Side-chain substitutions in an antibody Fv designed against the RelE toxin

The target is RelE, the toxin of the RelE/RelB toxin-antitoxin system from Pseudomonadota: MLTTITELPEYIKRADSLLTDFERRAVIDYLAEHPLAGDVMEGTGGIRKLRWGRGSKGKSGGVRVIYYYHDQRIPLYLLTMFGKGERANLSKADRNALSRLVSILVRTALEVNHG

The starting design is an antibody Fv made of VH and VL: VH: QVQLVQSGAEVKKPGASVKVSCKGSGYSIKWYAIHWVRQAPGQRLEWIGEIFALYGSTKYNQKFKGRVTLTVDISASTAYMELSSLRSEDTAVYYCARDSDFVSDREDLEIWGQGTLVTVSS VL: DVVMTQSPLSLPVTPGEPASISCRSSQSLEDDDGNSALNWYLQKPGQSPQLLIYGASNRESGVPDRFSGSGSGTDFTLKISRVEAEDVGVYYCMQDGEDSATFGQGTKVEIK

Backbone model:
């Protein structure tokens, strides 16, 4: 069963800037096959960082894809991305903000499923 | 089990070309880079180049740029190395090796083919 | 191009004794995350190379714990705490950089 993937507005904005259309589809295809591939970011409640772009000739020399995956009950959420060299690590404040966003997304998705 | 199986030994004359194949099994070649490395008799390992299957993008050792072409057929799970304008000093065992996948922080050659002897003689 | 220099090039050892191999790069191998893509391979006689150490210090699965790697930047070391007969062969360090990859000259380890 393939994972449902939902791109959030900030992810869409950054993907349009940092990735070609080919790369954007390839990221989705890869995560549909390997939803647990990204490393869990400490202190975020399960938000993952995926390094992308090795060998790429696209818009950027590489990106970090920030996403959340819990299980098949709710979509894999593509939250944001940043370019190679833009940031080495996210700040504690950024991680807390992403964690709060994920909490809202999960709660909303579970409430829709309950009706 | 992941395997790389290379084509058989070849004997060539100077000025000819050779194309060595490297067939992978047990994994999806789409998400990996394949490296080519050679070793002349009694000599050290020498890196030739790398191709990343998803993009078809390549990196070449400048020593070989202009004479080597790396390609991949994803549907056949096979990488190819073609070396043209052969000279006697190109006599070597040619290896393919699989790098880590596209998203891994590792950059290493975990899986190697068995090697292909190419002999260039008049 | 990054030049990789190994020392020594020949290393006769007595079984049970330690061995140490140095690898030096002409440029720093450290990336923005602090990782070094410096790998060690062993090529036993008549065989394809096999990975021993990746990322300067991580042992590949199945590699005995008598092998250890260390170093960062430009200077790297492979150590064998107690050499065994099956450890003979040629050891290579390799860097895998943004534009190219390079092997060292090799260090031939043999039983004296």
């Amino acid at each position: 069963m393939l994972t449902t993937i939902t791109e959030l507005p900030e992810y869409i904005k950054r993907a349009d800037s940092l990735l070609t259309d080919f790369e954007r589809r390839a990221v989705i295809d890869y995560l549909a096959e390997h939803p647990l591939a990204g490393d869990v970011m400490e202190g975020t409640g399960g938000i993952r960082k995926l390094r992308w772009g090795r060998g790429s000739k696209g818009k950027s020399g590489g990106v970090r894809v920030i996403y959340y995956y819990h299980d098949q009950r709710i979509p894999l959420y593509l939250l944001t991305m940043f370019g190679k060299g833009e940031r080495a690590n996210l700040s504690k404040a950024d991680r807390n903000a992403l964690s709060r966003l994920v909490s809202i997304l999960v709660r909303t998705a579970l409430e829709v499923n309950h009706g | 089990q992941v395997q790389l199986v290379q084509s058989g030994a070849e004997v060539k004359k100077p000025g000819a070309s050779v194309k060595v194949s490297c067939k992978g099994s047990g994994y999806s070649i789409k998400w990996y880079a394949i490296h080519w490395v050679r070793q002349a008799p009694g000599q050290r390992l020498e890196w030739i180049g790398e191709i990343f299957a998803l993009y078809g993008s390549t990196k070449y050792n400048q020593k070989f740029k202009g004479r080597v072409t790396l390609t991949v057929d994803i549907s056949a799970s096979t990488a190819y190395m073609e070396l043209s304008s052969l000279r006697s000093e190109d006599t070597a065992v040619y290896y393919c090796a699989r790098d880590s996948d596209f998203v891994s922080d590792r950059e290493d050659l975990e899986i190697w083919g068995q090697g292909t002897l190419v002999t260039v003689s008049s | 191009d990054v030049v990789m220099t190994q020392s020594p090039l020949s290393l006769p050892v007595t079984p049970g004794e330690p061995a140490s191999i140095s690898c030096r790069s002409s440029q720093s191998l450290e990336d923005d995350d602090g990782n070094s893509a410096l790998n060690w391979y062993l090529q036993k006689p008549g065989q394809s190379p096999q990975l021993l150490i990746y990322g300067a210090s991580n042992r590949e699965s199945g590699v005995p714990d008598r092998f250890s790697g260390s170093g960062s930047g430009t200077d790297f070391t492979l150590k064998i705490s107690r050499v065994e007969a099956e450890d003979v062969g040629v050891y290579y360090c390799m860097q895998d950089g943004e534009d190219s990859a390079t092997f060292g000259q090799g260090t031939k380890v043999e039983i004296k």

Residues are numbered sequentially along each chain, without an antibody numbering scheme. Every structure and every effect on binding described here is a computed prediction, not a measurement.

The site on RelE includes a helix bearing Phe22, Glu23, Ala26, Asp29, Tyr30 and Glu33, next to a strand carrying Leu50, Arg51 and Trp52. That strand leads into a loop, Gly53 to Ser60, rich in glycine and in basic residues such as Arg54 and Lys59. RelE Arg64 and Lys84 add more positive charge. In the starting design, VH covers the helix, strand and loop, while VL reaches RelE Arg64. Each round alters the best design so far, called the template, and is compared with it.

Round 1 makes the substitution VH Tyr55Leu in CDR-H2, and predicted affinity is much lower. In the template, the tyrosine lies against RelE Phe22, Glu23, Gly55 and Ser56 and hydrogen bonds to Trp52, spanning helix and loop. The variant has no reliable pose, so any explanation is an inference from the old contacts. Leucine is hydrophobic but has neither a flat ring nor a hydroxyl, and this spot may need both.

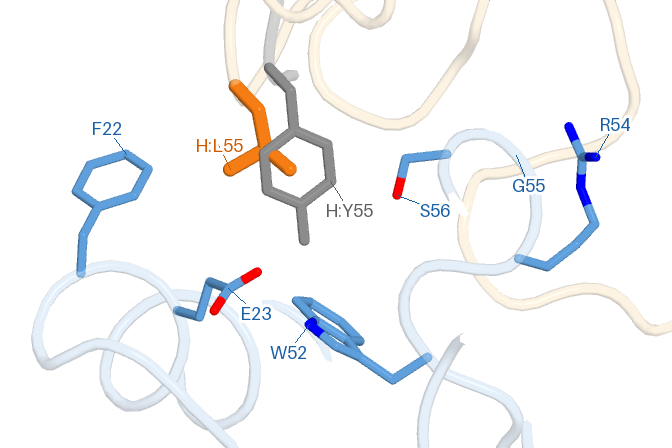
VH Tyr55Leu is shown with the old side chain in gray, the new one in orange, and RelE residues including Phe22, Glu23 and Trp52 in blue. The close-ups each come from a single predicted structure, whose polar contacts are dashed; the description keeps to bonds found in a majority of the models.

Round 2 tries VH Phe102Trp in CDR-H3, which ranks worse. The phenylalanine rests on RelE Trp52 and Arg54. Tryptophan is also aromatic, but its larger ring system may not fit there. The variant cannot be placed with confidence, so crowding is only a plausible reading.

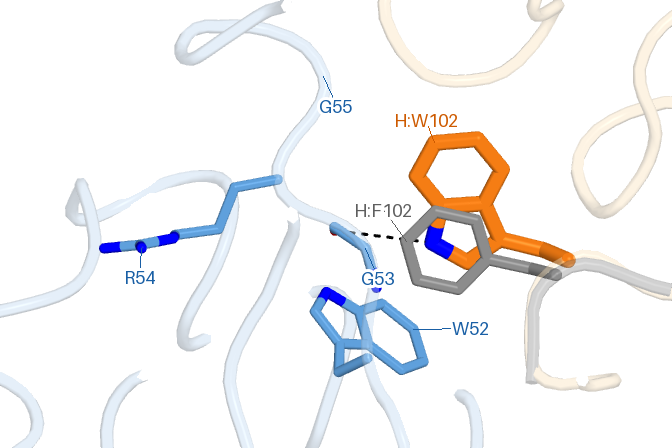
VH Phe102Trp appears beside RelE Trp52, Gly53, Arg54 and Gly55.

In round 3, the neighboring substitution VH Asp101Tyr is computed to be unfavorable. The aspartate hydrogen bonds to RelE Tyr30, and a carboxylate is a good acceptor for a tyrosine hydroxyl. The new contacts are uncertain, but a bulky ring probably cannot reproduce that compact polar link.

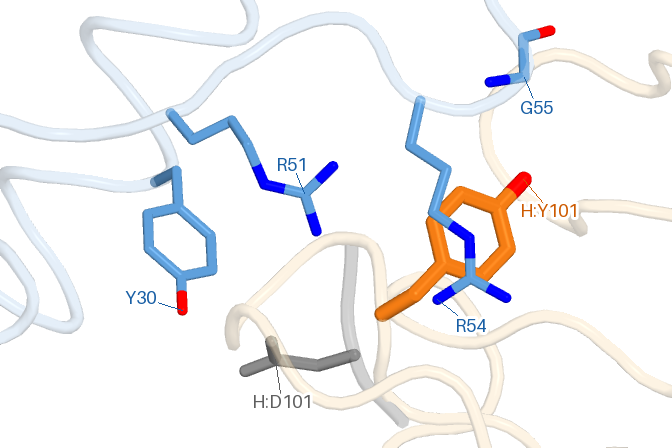
VH Asp101Tyr is laid onto the template's pose, with RelE Tyr30, Arg51 and Arg54 nearby.

Round 4 pairs VH Ser104Arg in CDR-H3 with VL Asp33Arg in CDR-L1, and predicted affinity is about the same. VH Ser104 has no lasting contact, whereas the arginine there makes a backbone hydrogen bond to RelE Arg51. The charge reversal in VL removes a salt bridge to RelE Arg64 and leaves that position without a partner.

The pose also shifts. VH Glu50 gains a salt bridge to RelE Lys57 and VH Tyr55 a hydrogen bond to RelE Glu23, while VH Asp99 loses its salt bridge to RelE Arg54. Gains and losses may roughly cancel, and neither substitution is kept.

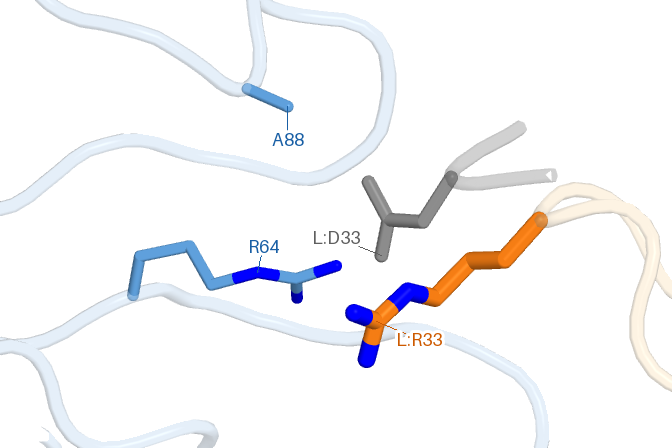
VL Asp33Arg is drawn with RelE Arg64 and Ala88.

Round 5 introduces VH Leu54Ala in CDR-H2 and is predicted to diminish binding. The leucine sits on a hydrophobic patch formed by RelE Phe22, Ala26 and Trp52. No dependable pose emerges for the variant, but alanine's lone methyl group would likely leave much of that patch uncovered.

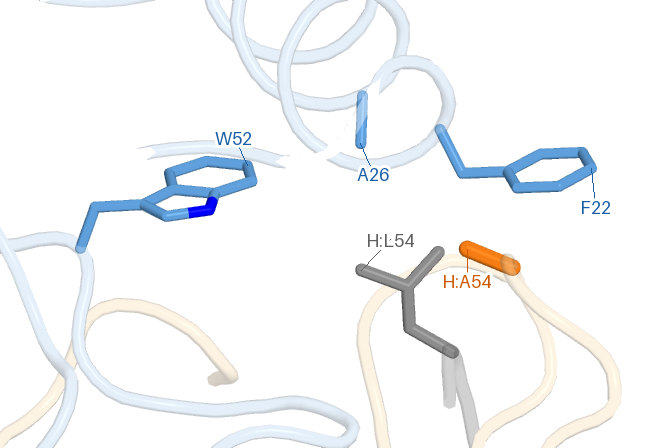
VH Leu54Ala faces RelE Phe22, Ala26 and Trp52.

With VH Val103Leu in CDR-H3, round 6 ranks far worse. The valine nestles among RelE Tyr30, Leu50, Arg51 and Trp52, where helix meets strand. Leucine is only one carbon larger, but it branches farther from the backbone and reaches farther out. Its placement is unresolved, though the result suggests that shape matters here as well as hydrophobicity.

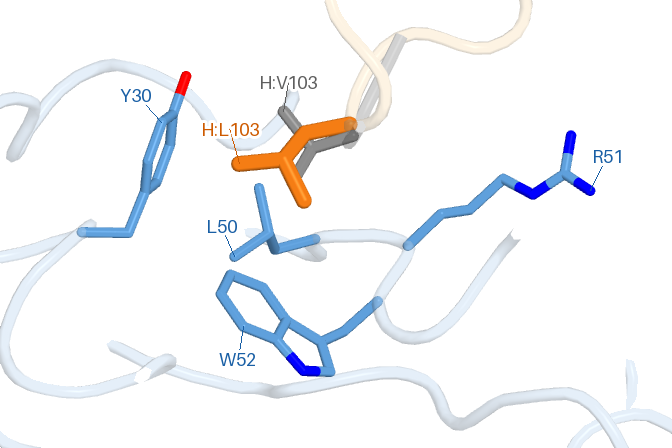
VH Val103Leu is shown among RelE Tyr30, Leu50, Arg51 and Trp52.

Round 7 combines VH Phe102Arg with VL Asp96Thr in CDR-L3, and the pair is predicted to destabilize the complex. The VH substitution replaces the ring on RelE Trp52 and Arg54 with a long, positive side chain that the target's arginine could repel. VL Asp96 has no persistent contact in the template. With no trustworthy pose and both positions changed together, the loss cannot be assigned to either.

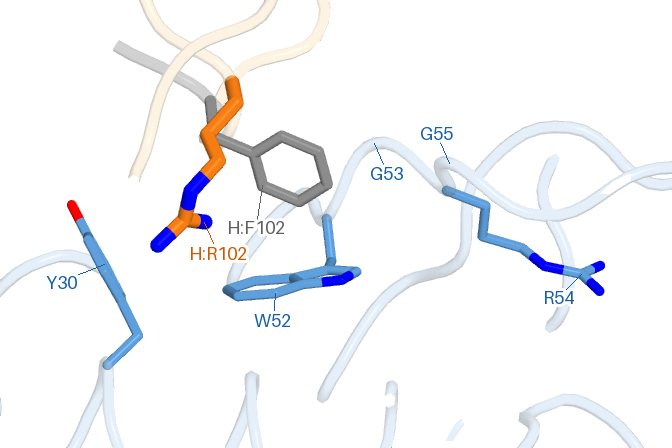
VH Phe102Arg appears with RelE residues including Tyr30, Trp52 and Arg54.

Round 8 makes VH Tyr55Asp together with VL Glu98Ser in CDR-L3, and is computed to be strongly unfavorable. Its pose is uncertain. Aspartate would give up the tyrosine's ring packing and put a negative charge near RelE Glu23, while VL Glu98 has no stable contact to lose. Round 1 makes the VH substitution the likelier cause, although this pair does not isolate it.

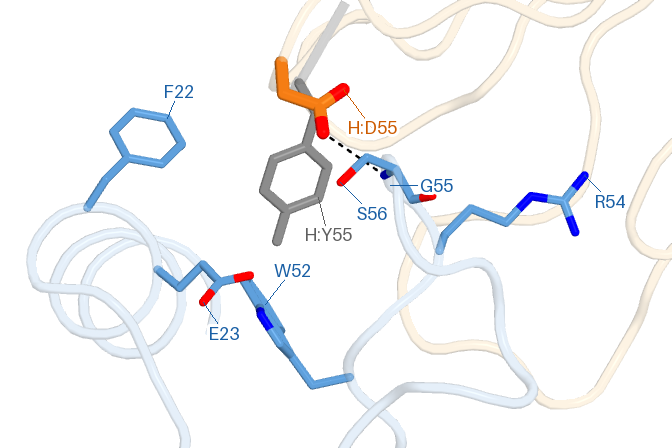
VH Tyr55Asp is drawn near RelE Phe22, Glu23, Trp52 and the loop from Arg54 to Ser56.

In round 9, VH Trp31Lys in CDR-H1 gives a much lower predicted affinity. The tryptophan lies on RelE Asp29 and Tyr30 and hydrogen bonds to Glu33. Lysine might seem a good match for this acidic stretch of helix, yet the variant finds no convincing pose. A flexible, charged chain apparently cannot replace the broad surface of the indole ring.

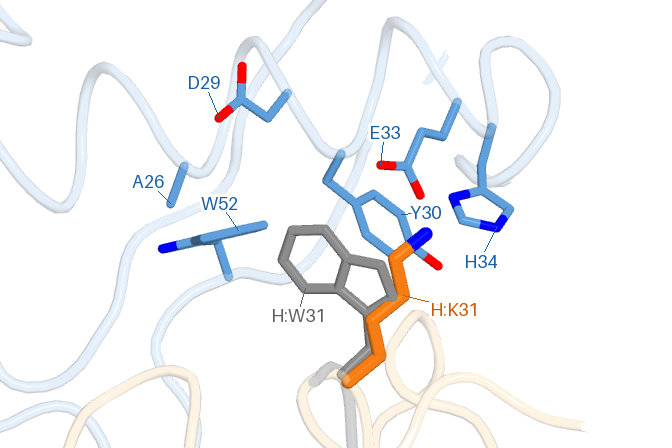
VH Trp31Lys is overlaid on the template's pose, beside RelE residues including Asp29, Tyr30 and Glu33.

Round 10 tries VH Phe102Gly, which is computed to be roughly neutral. The ring's packing on RelE Trp52 and Arg54 disappears, and glycine only grazes the arginine. Meanwhile VH Ala33 meets RelE Arg54, and VH Val103 trades its contact with RelE Leu50 for main-chain hydrogen bonds to the backbone of RelE Gly53 and Arg54. These adjustments may make up for the missing ring, so the position seems to tolerate less bulk better than more. The template keeps its phenylalanine.

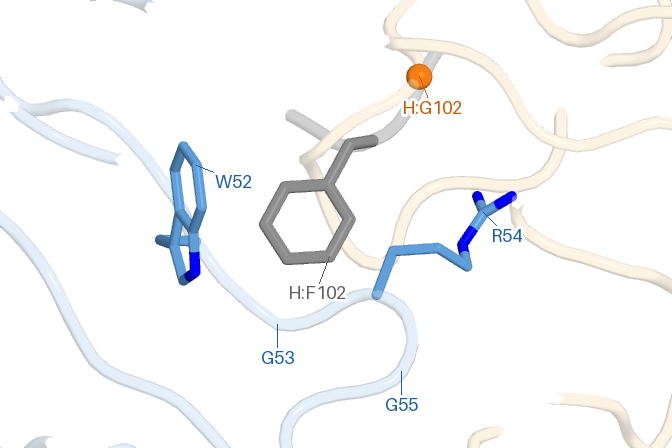
VH Phe102Gly is shown next to RelE Trp52 through Gly55.

Round 11 makes VL Asp32Ser in CDR-L1, and predicted affinity is higher. Neither side chain touches RelE consistently, so direct contacts do not explain the gain. Elsewhere, VH Tyr55 now presses against RelE Arg54 and hydrogen bonds to its backbone, although VH Lys59 also comes near the like-charged RelE Lys59. The effect may be indirect. This variant becomes the template.

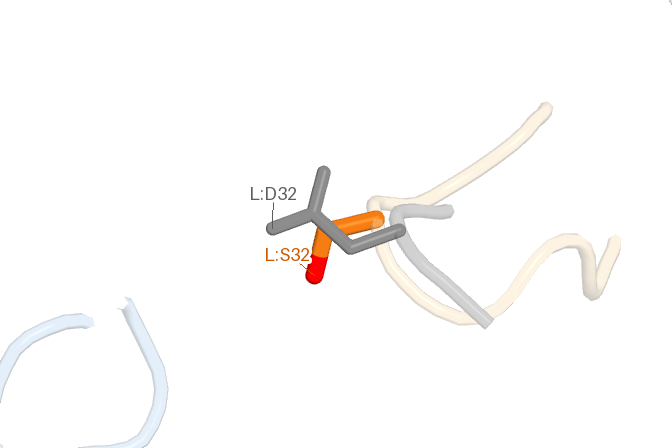
VL Asp32Ser is shown with no RelE residue close enough to draw.

Round 12 repeats VH Leu54Ala on the new template, and it ranks far worse. The leucine still covers RelE Phe22, Ala26 and Trp52, and the alanine variant again lacks a reliable pose. A predicted loss in both backgrounds supports the idea that this patch needs a sizable hydrophobic side chain.

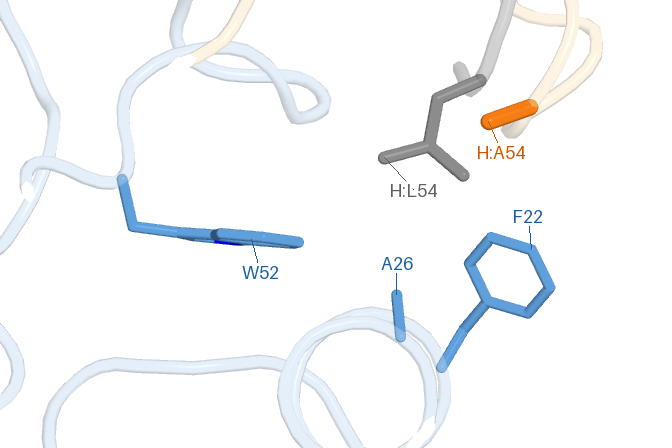
VH Leu54Ala is drawn against RelE Phe22, Ala26 and Trp52.

Round 13 introduces VH Glu107Tyr in CDR-H3 and is predicted to boost binding. In the current template, the glutamate lies against RelE Lys59 and forms a salt bridge with it. Tyrosine gives up the charge pairing but keeps the packing, and it adds hydrogen bonds to RelE Lys84 and the backbone of RelE Gly53.

VL Glu98 also gains a hydrogen bond to RelE Ser60, VH Asp105 settles against RelE Arg51, and VH Lys59 is no longer close to the positive charges of RelE Arg54 and Lys59. Together these changes plausibly outweigh the lost salt bridge. The tyrosine is carried forward.

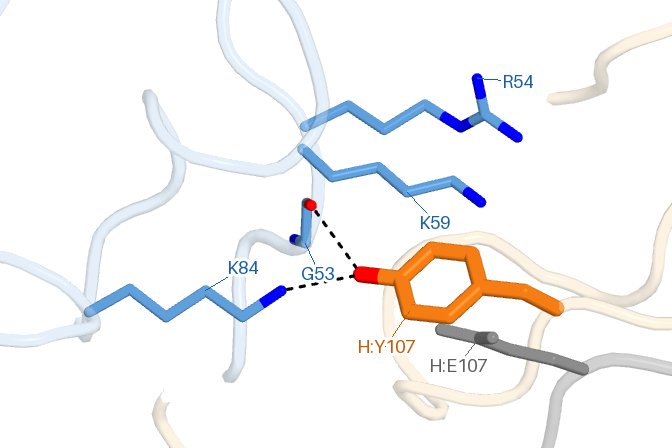
VH Glu107Tyr appears with RelE Gly53, Arg54, Lys59 and Lys84.

Round 14 combines VH Ser28Lys in CDR-H1 with VL Ala37Leu in CDR-L1, and the pair is predicted to stabilize the complex. The serine has no regular partner, while the longer, positive lysine forms a salt bridge with RelE Glu33. VL position 37 makes no sustained target contact as either alanine or leucine. The salt bridge is an appealing explanation, but a contribution from the leucine within the Fv cannot be excluded. Both substitutions enter the template.

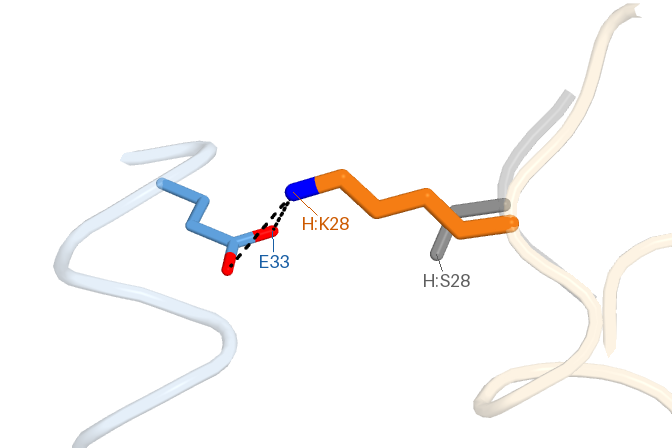
VH Ser28Lys is shown with RelE Glu33.

Round 15 pairs VH Tyr55Arg with VL Asp31Gln in CDR-L1, and predicted affinity is far lower. The arginine forms a salt bridge with RelE Glu23 and a hydrogen bond to the backbone of RelE Gly53, but the tyrosine's broad packing is gone. In VL, a salt bridge to RelE Lys84 gives way to a glancing contact with RelE Lys59. The pose shifts, and RelE Arg54 loses its salt bridges to VH Glu50 and Asp99 along with its contact with VH Phe52. Either substitution could contribute, and neither is kept.

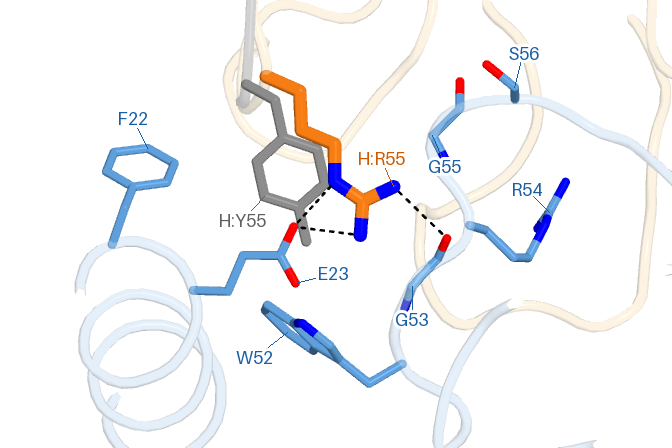
VH Tyr55Arg is drawn with RelE Phe22, Glu23 and Trp52 through Ser56.

The best design overall comes from round 14 and carries VH Ser28Lys, VH Glu107Tyr, VL Asp32Ser and VL Ala37Leu: VH: QVQLVQSGAEVKKPGASVKVSCKGSGYKIKWYAIHWVRQAPGQRLEWIGEIFALYGSTKYNQKFKGRVTLTVDISASTAYMELSSLRSEDTAVYYCARDSDFVSDRYDLEIWGQGTLVTVSS VL: DVVMTQSPLSLPVTPGEPASISCRSSQSLEDSDGNSLLNWYLQKPGQSPQLLIYGASNRESGVPDRFSGSGSGTDFTLKISRVEAEDVGVYYCMQDGEDSATFGQGTKVEIK

It ranks far better than the starting design, although its interface is predicted with only moderate confidence.

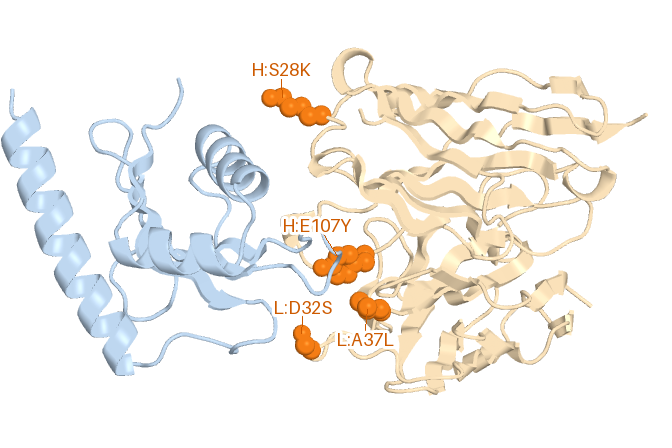
The whole final complex shows RelE in pale blue and the Fv in pale orange, with side chains that differ from the start as orange spheres.

Against RelE, the predictions favor a closely fitted hydrophobic center over the helix and strand. That means a broad aromatic ring at VH Trp31, a sizable aliphatic side chain at VH Leu54, a ring that can also hydrogen bond at VH Tyr55, and a compact branched side chain at VH Val103. VH position 101 does better with aspartate than with tyrosine, and VH position 102 accepts either phenylalanine or glycine.

Around that center, the favored design meets RelE's basic residues with acidic ones. VH Glu50 and Asp99 pair with RelE Arg54, VH Asp105 and VL Asp33 with RelE Arg64, VL Asp31 with RelE Lys84, and VL Asp96 with RelE Lys59. Charge matching has limits, since tyrosine outranks glutamate at VH position 107 and serine outranks aspartate at VL position 32. A lysine at VH position 28, facing RelE Glu33, is favored at least in company with VL Leu37.

The predictions argue against trading the rings of VH Trp31 or Tyr55 for charged side chains, replacing VH Tyr55 with leucine, trimming VH Leu54, or adding bulk at VH positions 101 to 103.